Researcher: How does a small helical binder cover exposed aromatic and aliphatic side chains while satisfying the charged groups around them? That is the problem at this site on an Escherichia coli glycosyltransferase.

The target is: MGFDNDSKIVLGLGRFVDVKNFEHLIKCVPYLPCDYKVVLVGGGDNLTVYKKIIGELNLINRVFIFESTLEPEKFYQIADVFCLTSTYEPFGQVLIEASFCGLNIVAFDSDLKGIDTATNSIFIHDCDFYFPVSSFELSDFAKEIINAVTCNRSSLCQNEFNKQYNWKALIERLSID

The starting binder is: MPPPERSLRELVEAFRAAGDDEAEQRRVAREAASYVYYSIGGVREPSDEFVDRLARIARAALRRSQ

This is the structural model for those sequences.
Amino acid sequence: MGFDNDSKIVLGLGRFVDVKNFEHLIKCVPYLPCDYKVVLVGGGDNLTVYKKIIGELNLINRVFIFESTLEPEKFYQIADVFCLTSTYEPFGQVLIEASFCGLNIVAFDSDLKGIDTATNSIFIHDCDFYFPVSSFELSDFAKEIINAVTCNRSSLCQNEFNKQYNWKALIERLSID
Amino acid sequence: MPPPERSLRELVEAFRAAGDDEAEQRRVAREAASYVYYSIGGVREPSDEFVDRLARIARAALRRSQ
Repeated sequence: MGFDNDSKIVLGLGRFVDVKNFEHLIKCVPYLPCDYKVVLVGGGDNLTVYKKIIGELNLINRVFIFESTLEPEKFYQIADVFCLTSTYEPFGQVLIEASFCGLNIVAFDSDLKGIDTATNSIFIHDCDFYFPVSSFELSDFAKEIINAVTCNRSSLCQNEFNKQYNWKALIERLSID
Repeated sequence: MPPPERSLRELVEAFRAAGDDEAEQRRVAREAASYVYYSIGGVREPSDEFVDRLARIARAALRRSQ
């Protein structure tokens, strides 16, 4: 069957600006198993920087960028994990959206020096799908991504067939240009 | 603003349990938005725009499971 059911989809969603820090997520990819793919949804001033990093690290087949005008629910549906690499995130609307779509969340621990986010406050009562990273090391963030993807604690996981179907449709859209 | 009555996990589960009841889905989404405002120290009601967006996204992402 032609489904790519080996792919694990790591989702980042937000504006492409310094405080969202998607550079960190792109740089994690060499530390992830080869079947892990990063999907970034958004736009902004840093898009050119991200494309340059993707090229320099040979990640064109591992990191996929989509504009924020797409239906965000399609991305939540295909993701295996949601990542928030923000260093500043006072509200975190995307965290609640991802949680309501059944996704485990990987983010910097909000107590980490230099991080000003709401993650520990939002997830104070529900630790089983929140995976805080207590360092700025790429390998530590990548390790928690792997932990979150392999954890079967969520009762709201999407049907695997529908997830693979939606991933295939999104990839075909990228091929059209 | 009163403390949340339900955890985030309970709210996610309640949203799925509402099935096709869009009014109940919207009520749960409003409670979840209030949860976020409370968690970050906010004192105001969540906007209808935030509530409606959350309900729409969650409904679309989860509908094939119901």

Modeller: Every structure and every gain, loss or neutral effect here is a computational estimate, not a measurement. We compare each mutant with the reference, the best design so far.

Researcher: What does Val28→His + Ser65→Gly do to the starting binder?

Modeller: The pair is predicted to impair binding. Binder position 28 only grazes target Phe100 either way, Gly65 brushes target Gln158 and Asn159, and binder Arg64 loses target Asn162. Glycine may weaken the helix end, but the two effects cannot be separated.

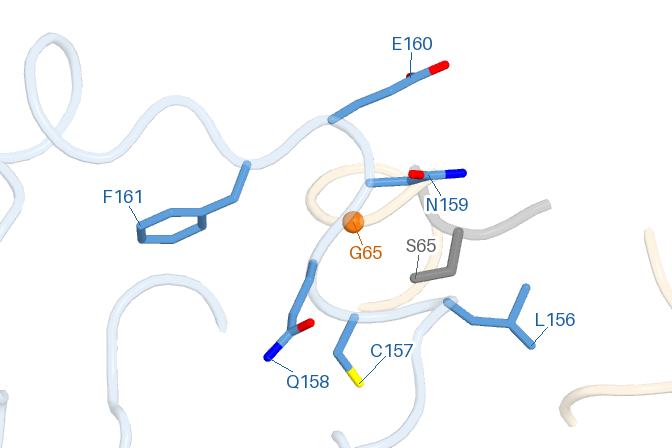
Ser65→Gly near target Gln158 and Asn159, with the old binder overlaid on the new pose, the old side chain gray, the new residue orange and the target blue. The close-ups each come from a single predicted structure, whose polar contacts are dashed; a bond that most other predictions lack is treated as absent in the text.

Researcher: And Val12→Thr, in the first helix?

Modeller: It is predicted to impair binding. Valine packs against target Phe100 and Leu156. Threonine keeps Phe100 and hydrogen-bonds to its backbone, but loses Leu156. Other contacts shift too, so the cause is uncertain.

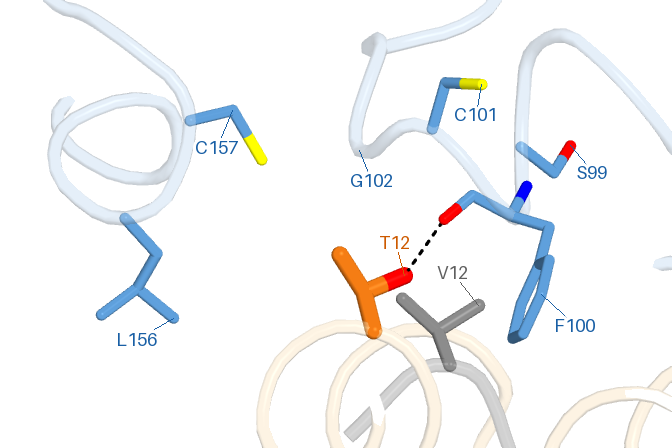
Val12→Thr beside target Phe100 and Leu156.

Researcher: What about Asp20→Ser?

Modeller: Predicted binding is essentially unchanged, and the reference stays. Neither side chain makes a lasting target contact from this loop.

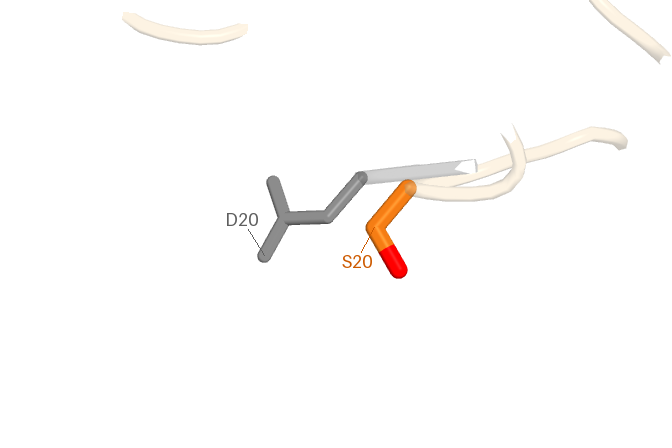
Asp20→Ser, with no target residue close enough to draw.

Researcher: Ala58→Ser, in the third helix?

Modeller: The prediction is that it impairs binding. Both residues sit against target Phe100, so the likely cost is a hydroxyl placed in a nonpolar contact.

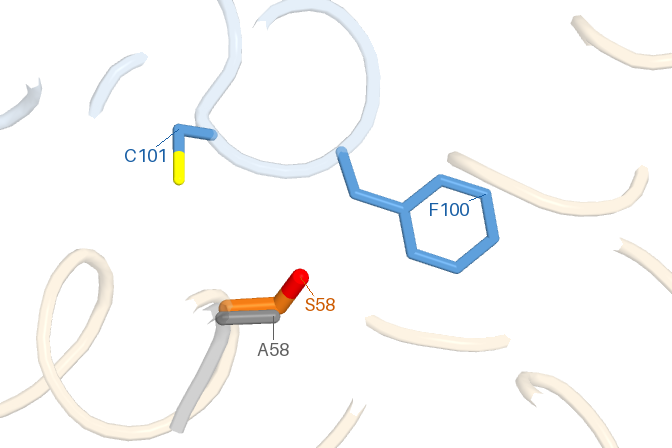
Ala58→Ser beside target Phe100 and Cys101.

Researcher: How does Leu54→Ile fare?

Modeller: It is predicted to impair binding. Leucine spans target Ile96, Glu97 and Phe100, whereas isoleucine misses Glu97. Branching nearer the backbone probably fits less well.

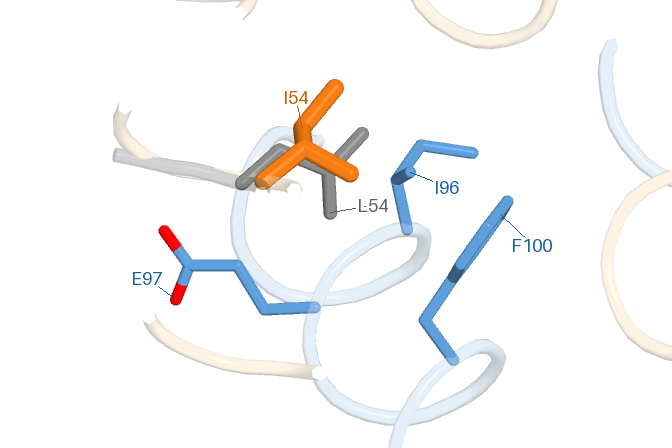
Leu54→Ile facing target Ile96, Glu97 and Phe100.

Researcher: And Arg53→Tyr + Ala58→Ile?

Modeller: Together they are predicted to impair binding severely. Tyr53 replaces a salt bridge to target Glu97 with a hydrogen bond and packing. Ile58 still meets target Phe100, but binder Leu54 loses it, and binder Val36 and Phe50 lose target Phe91. Lost charge, crowding or both could be responsible.

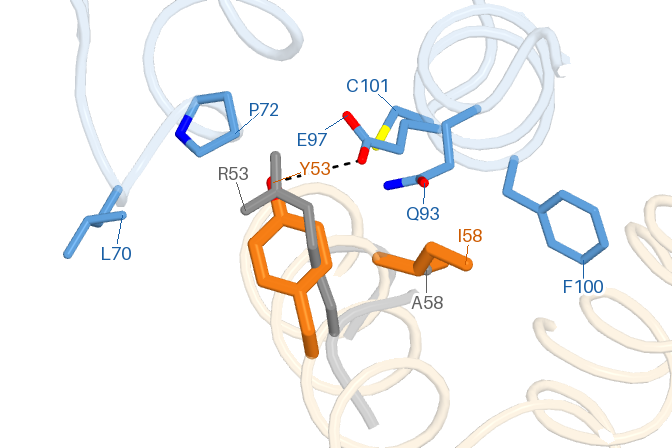
Arg53→Tyr + Ala58→Ile near target Glu97 and Phe100.

Researcher: What happens with Val36→Ile, in the second helix?

Modeller: This replacement is predicted to impair binding. The larger side chain keeps target Ile96 but exchanges Phe91 for Ile122, suggesting that extra bulk displaces useful packing.

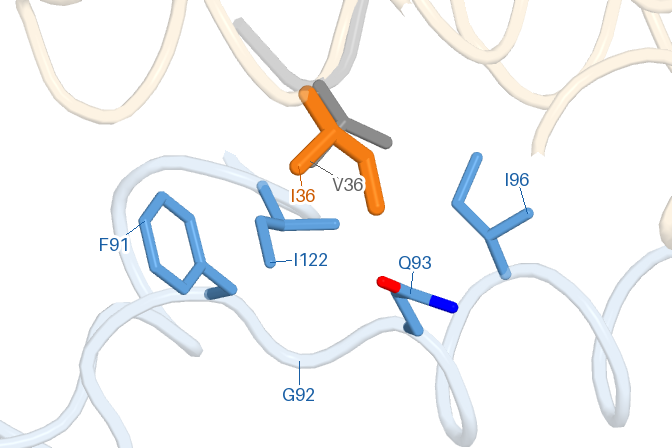
Val36→Ile among target Phe91, Ile96 and Ile122.

Researcher: Leu8→Met?

Modeller: Methionine is predicted to impair binding. It retains leucine's contacts with target Ile96 and Phe123 but loses Phe129. An unbranched, flexible chain may fill this space less well.

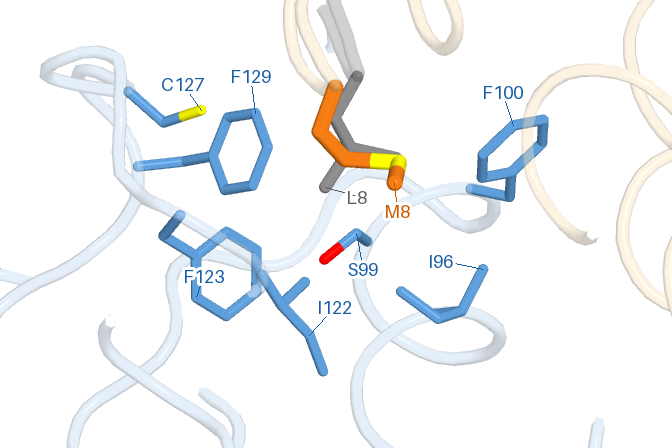
Leu8→Met near target Ile96, Phe123 and Phe129.

Researcher: And its neighbour, Arg9→Lys?

Modeller: That is predicted to be about neutral. Lysine preserves the salt bridge to target Asp128 and the packing on Phe129. The starting binder remains the reference.

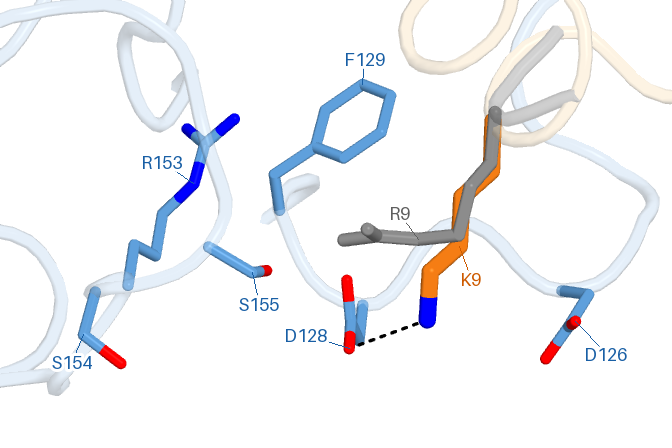
Arg9→Lys beside target Asp128 and Phe129.

Researcher: What does Ser39→Met do?

Modeller: It is predicted to improve binding and becomes the reference. Like serine, methionine touches target Ser121 and Ile122 from the second helix, but it also reaches Ile124. The added nonpolar contact plausibly explains the gain.

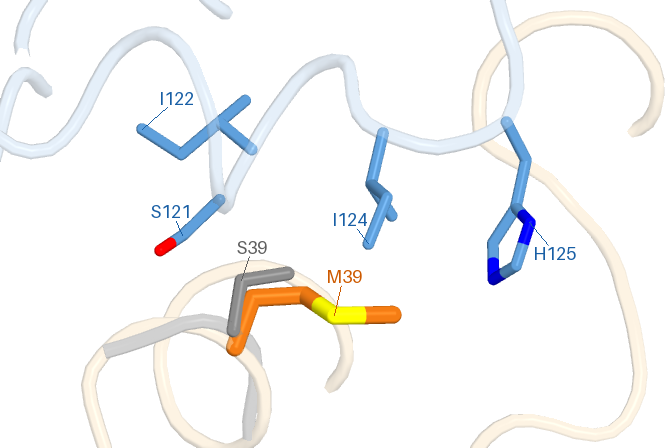
Ser39→Met against target Ser121, Ile122 and Ile124.

Researcher: What about Val12→Thr + Ala61→Val?

Modeller: The combination is predicted to improve binding, and both replacements join Met39 in the reference. Thr12 again hydrogen-bonds to the backbone of target Phe100. Alanine at 61 touches just target Cys101, while valine adds Glu73 and Gln77. Binder Arg9 loses its salt bridge to target Asp128. Threonine's earlier result makes valine a tempting explanation, but the background differs and valine is not tested alone.

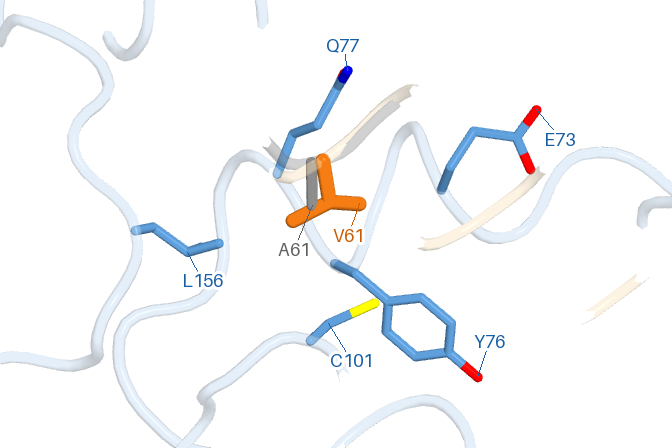
Ala61→Val beside target Glu73, Gln77 and Cys101.

Researcher: And Phe50→Gln?

Modeller: Here the replacement is predicted to impair binding. In the reference, the ring packs on target Gln93 and Ile96, while glutamine only skims Phe91 and Gln93. A broad nonpolar face seems to matter.

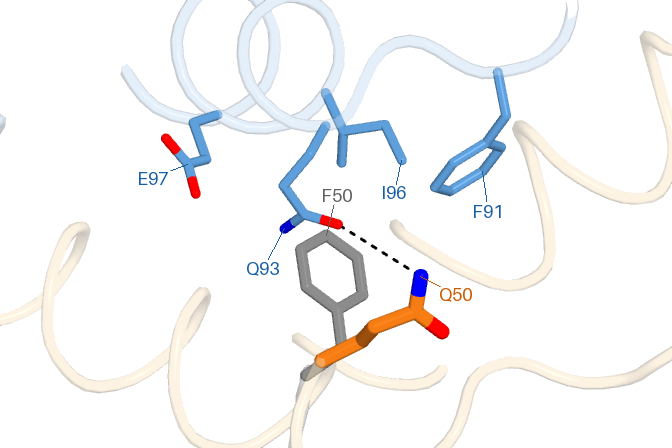
Phe50→Gln near target Phe91, Gln93 and Ile96.

Researcher: Arg9→Lys + Val61→Leu?

Modeller: These are predicted to impair binding sharply. Lys9 regains the salt bridge to target Asp128 but gives up packing on Gly102 and Phe129. Leu61 loses target Gln77, and binder Leu62 loses target Cys101. Lysine's earlier neutrality points toward an oversized leucine, although position 9 now has different contacts and may contribute.

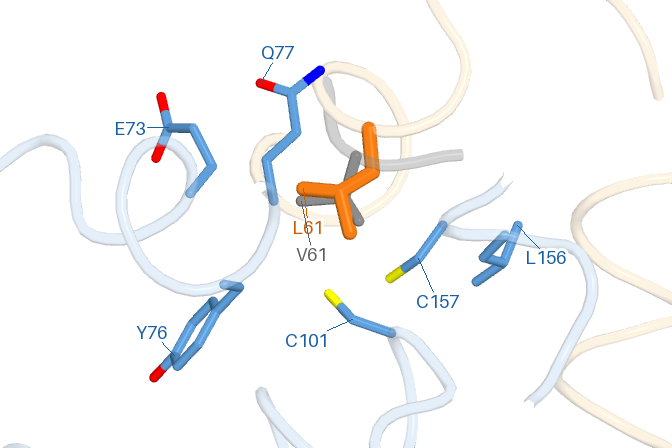
Val61→Leu near target Glu73, Gln77 and Cys101.

Researcher: How about Leu11→Asn?

Modeller: It is predicted to improve binding and is carried forward. Both side chains scarcely reach target Phe100, so direct contact does not explain it. The first helix may settle differently: binder Leu8 exchanges target Phe123 for Phe100, and binder Arg9 gains hydrogen bonds to the backbone of target Ser99 and Gly102. Binder Met39, meanwhile, loses target Ile122.

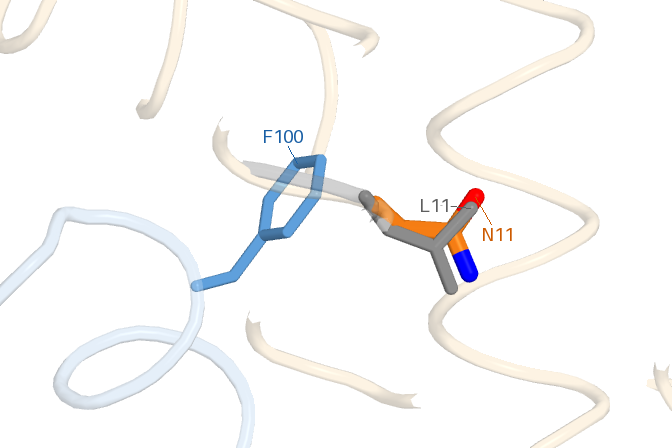
Leu11→Asn near target Phe100.

Researcher: And Arg9→Tyr + Tyr35→His?

Modeller: They are predicted to impair binding. Tyr9 packs on target Phe129 and Arg153 but lacks arginine's hydrogen bonds to the backbone of Ser99, Gly102 and Leu103. His35 gives up tyrosine's packing on target His125 and only brushes Ile122 and Asp126. Either loss could matter.

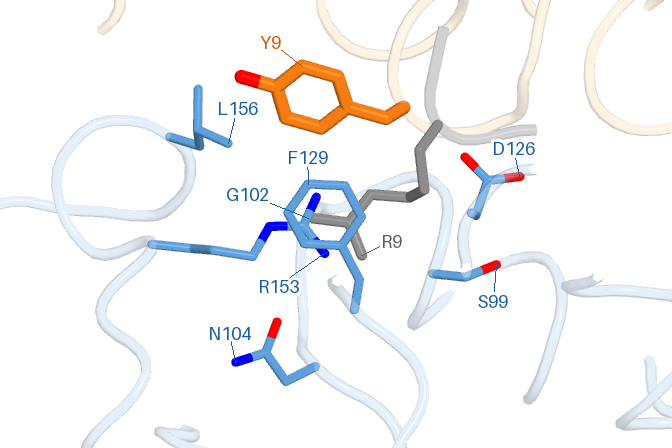
Arg9→Tyr near target Ser99, Gly102, Phe129 and Arg153.

Researcher: Which design comes out best overall?

Modeller: The one with Leu11→Asn + Val12→Thr + Ser39→Met + Ala61→Val. It is predicted to bind far better than the start, with a confidently modelled interface.

Its sequence is: MPPPERSLRENTEAFRAAGDDEAEQRRVAREAASYVYYMIGGVREPSDEFVDRLARIARAVLRRSQ

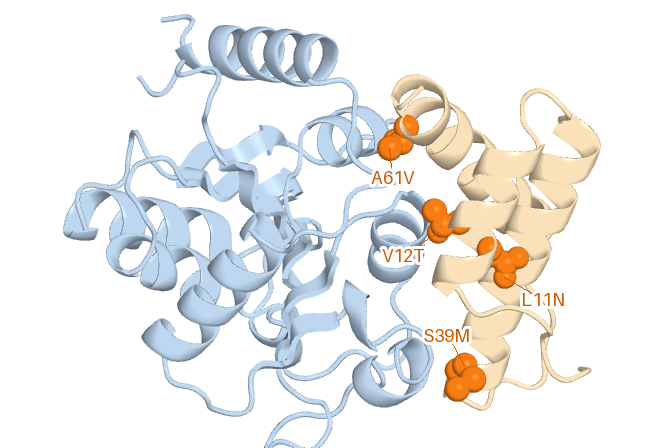
The final complex, with the target pale blue, the binder pale orange and side chains that differ from the start as orange spheres.

Researcher: So what does this target want from a binder?

Modeller: The predictions favor close-fitting nonpolar side chains around target Ile96 and Phe100, including binder Leu8, Val36, Phe50, Leu54 and Ala58. They favor methionine at binder position 39, though its final packing is on target Ser121 rather than Ile124. Binder Val61 sits against target Glu73, Gln77 and Cys101, and is favored together with Thr12, which hydrogen-bonds to the target backbone. Asparagine is preferred to leucine at binder position 11, probably for indirect reasons.

Around that core, the best model pairs binder Arg53 and Arg56 with target Glu97 and Glu73, and uses binder Arg9 to donate hydrogen bonds to the backbone near target Gly102. The predictions argue against polar replacements at binder positions 50 and 58, reshaped side chains at 8, 36 and 54 and, less certainly, more bulk at 58 or 61.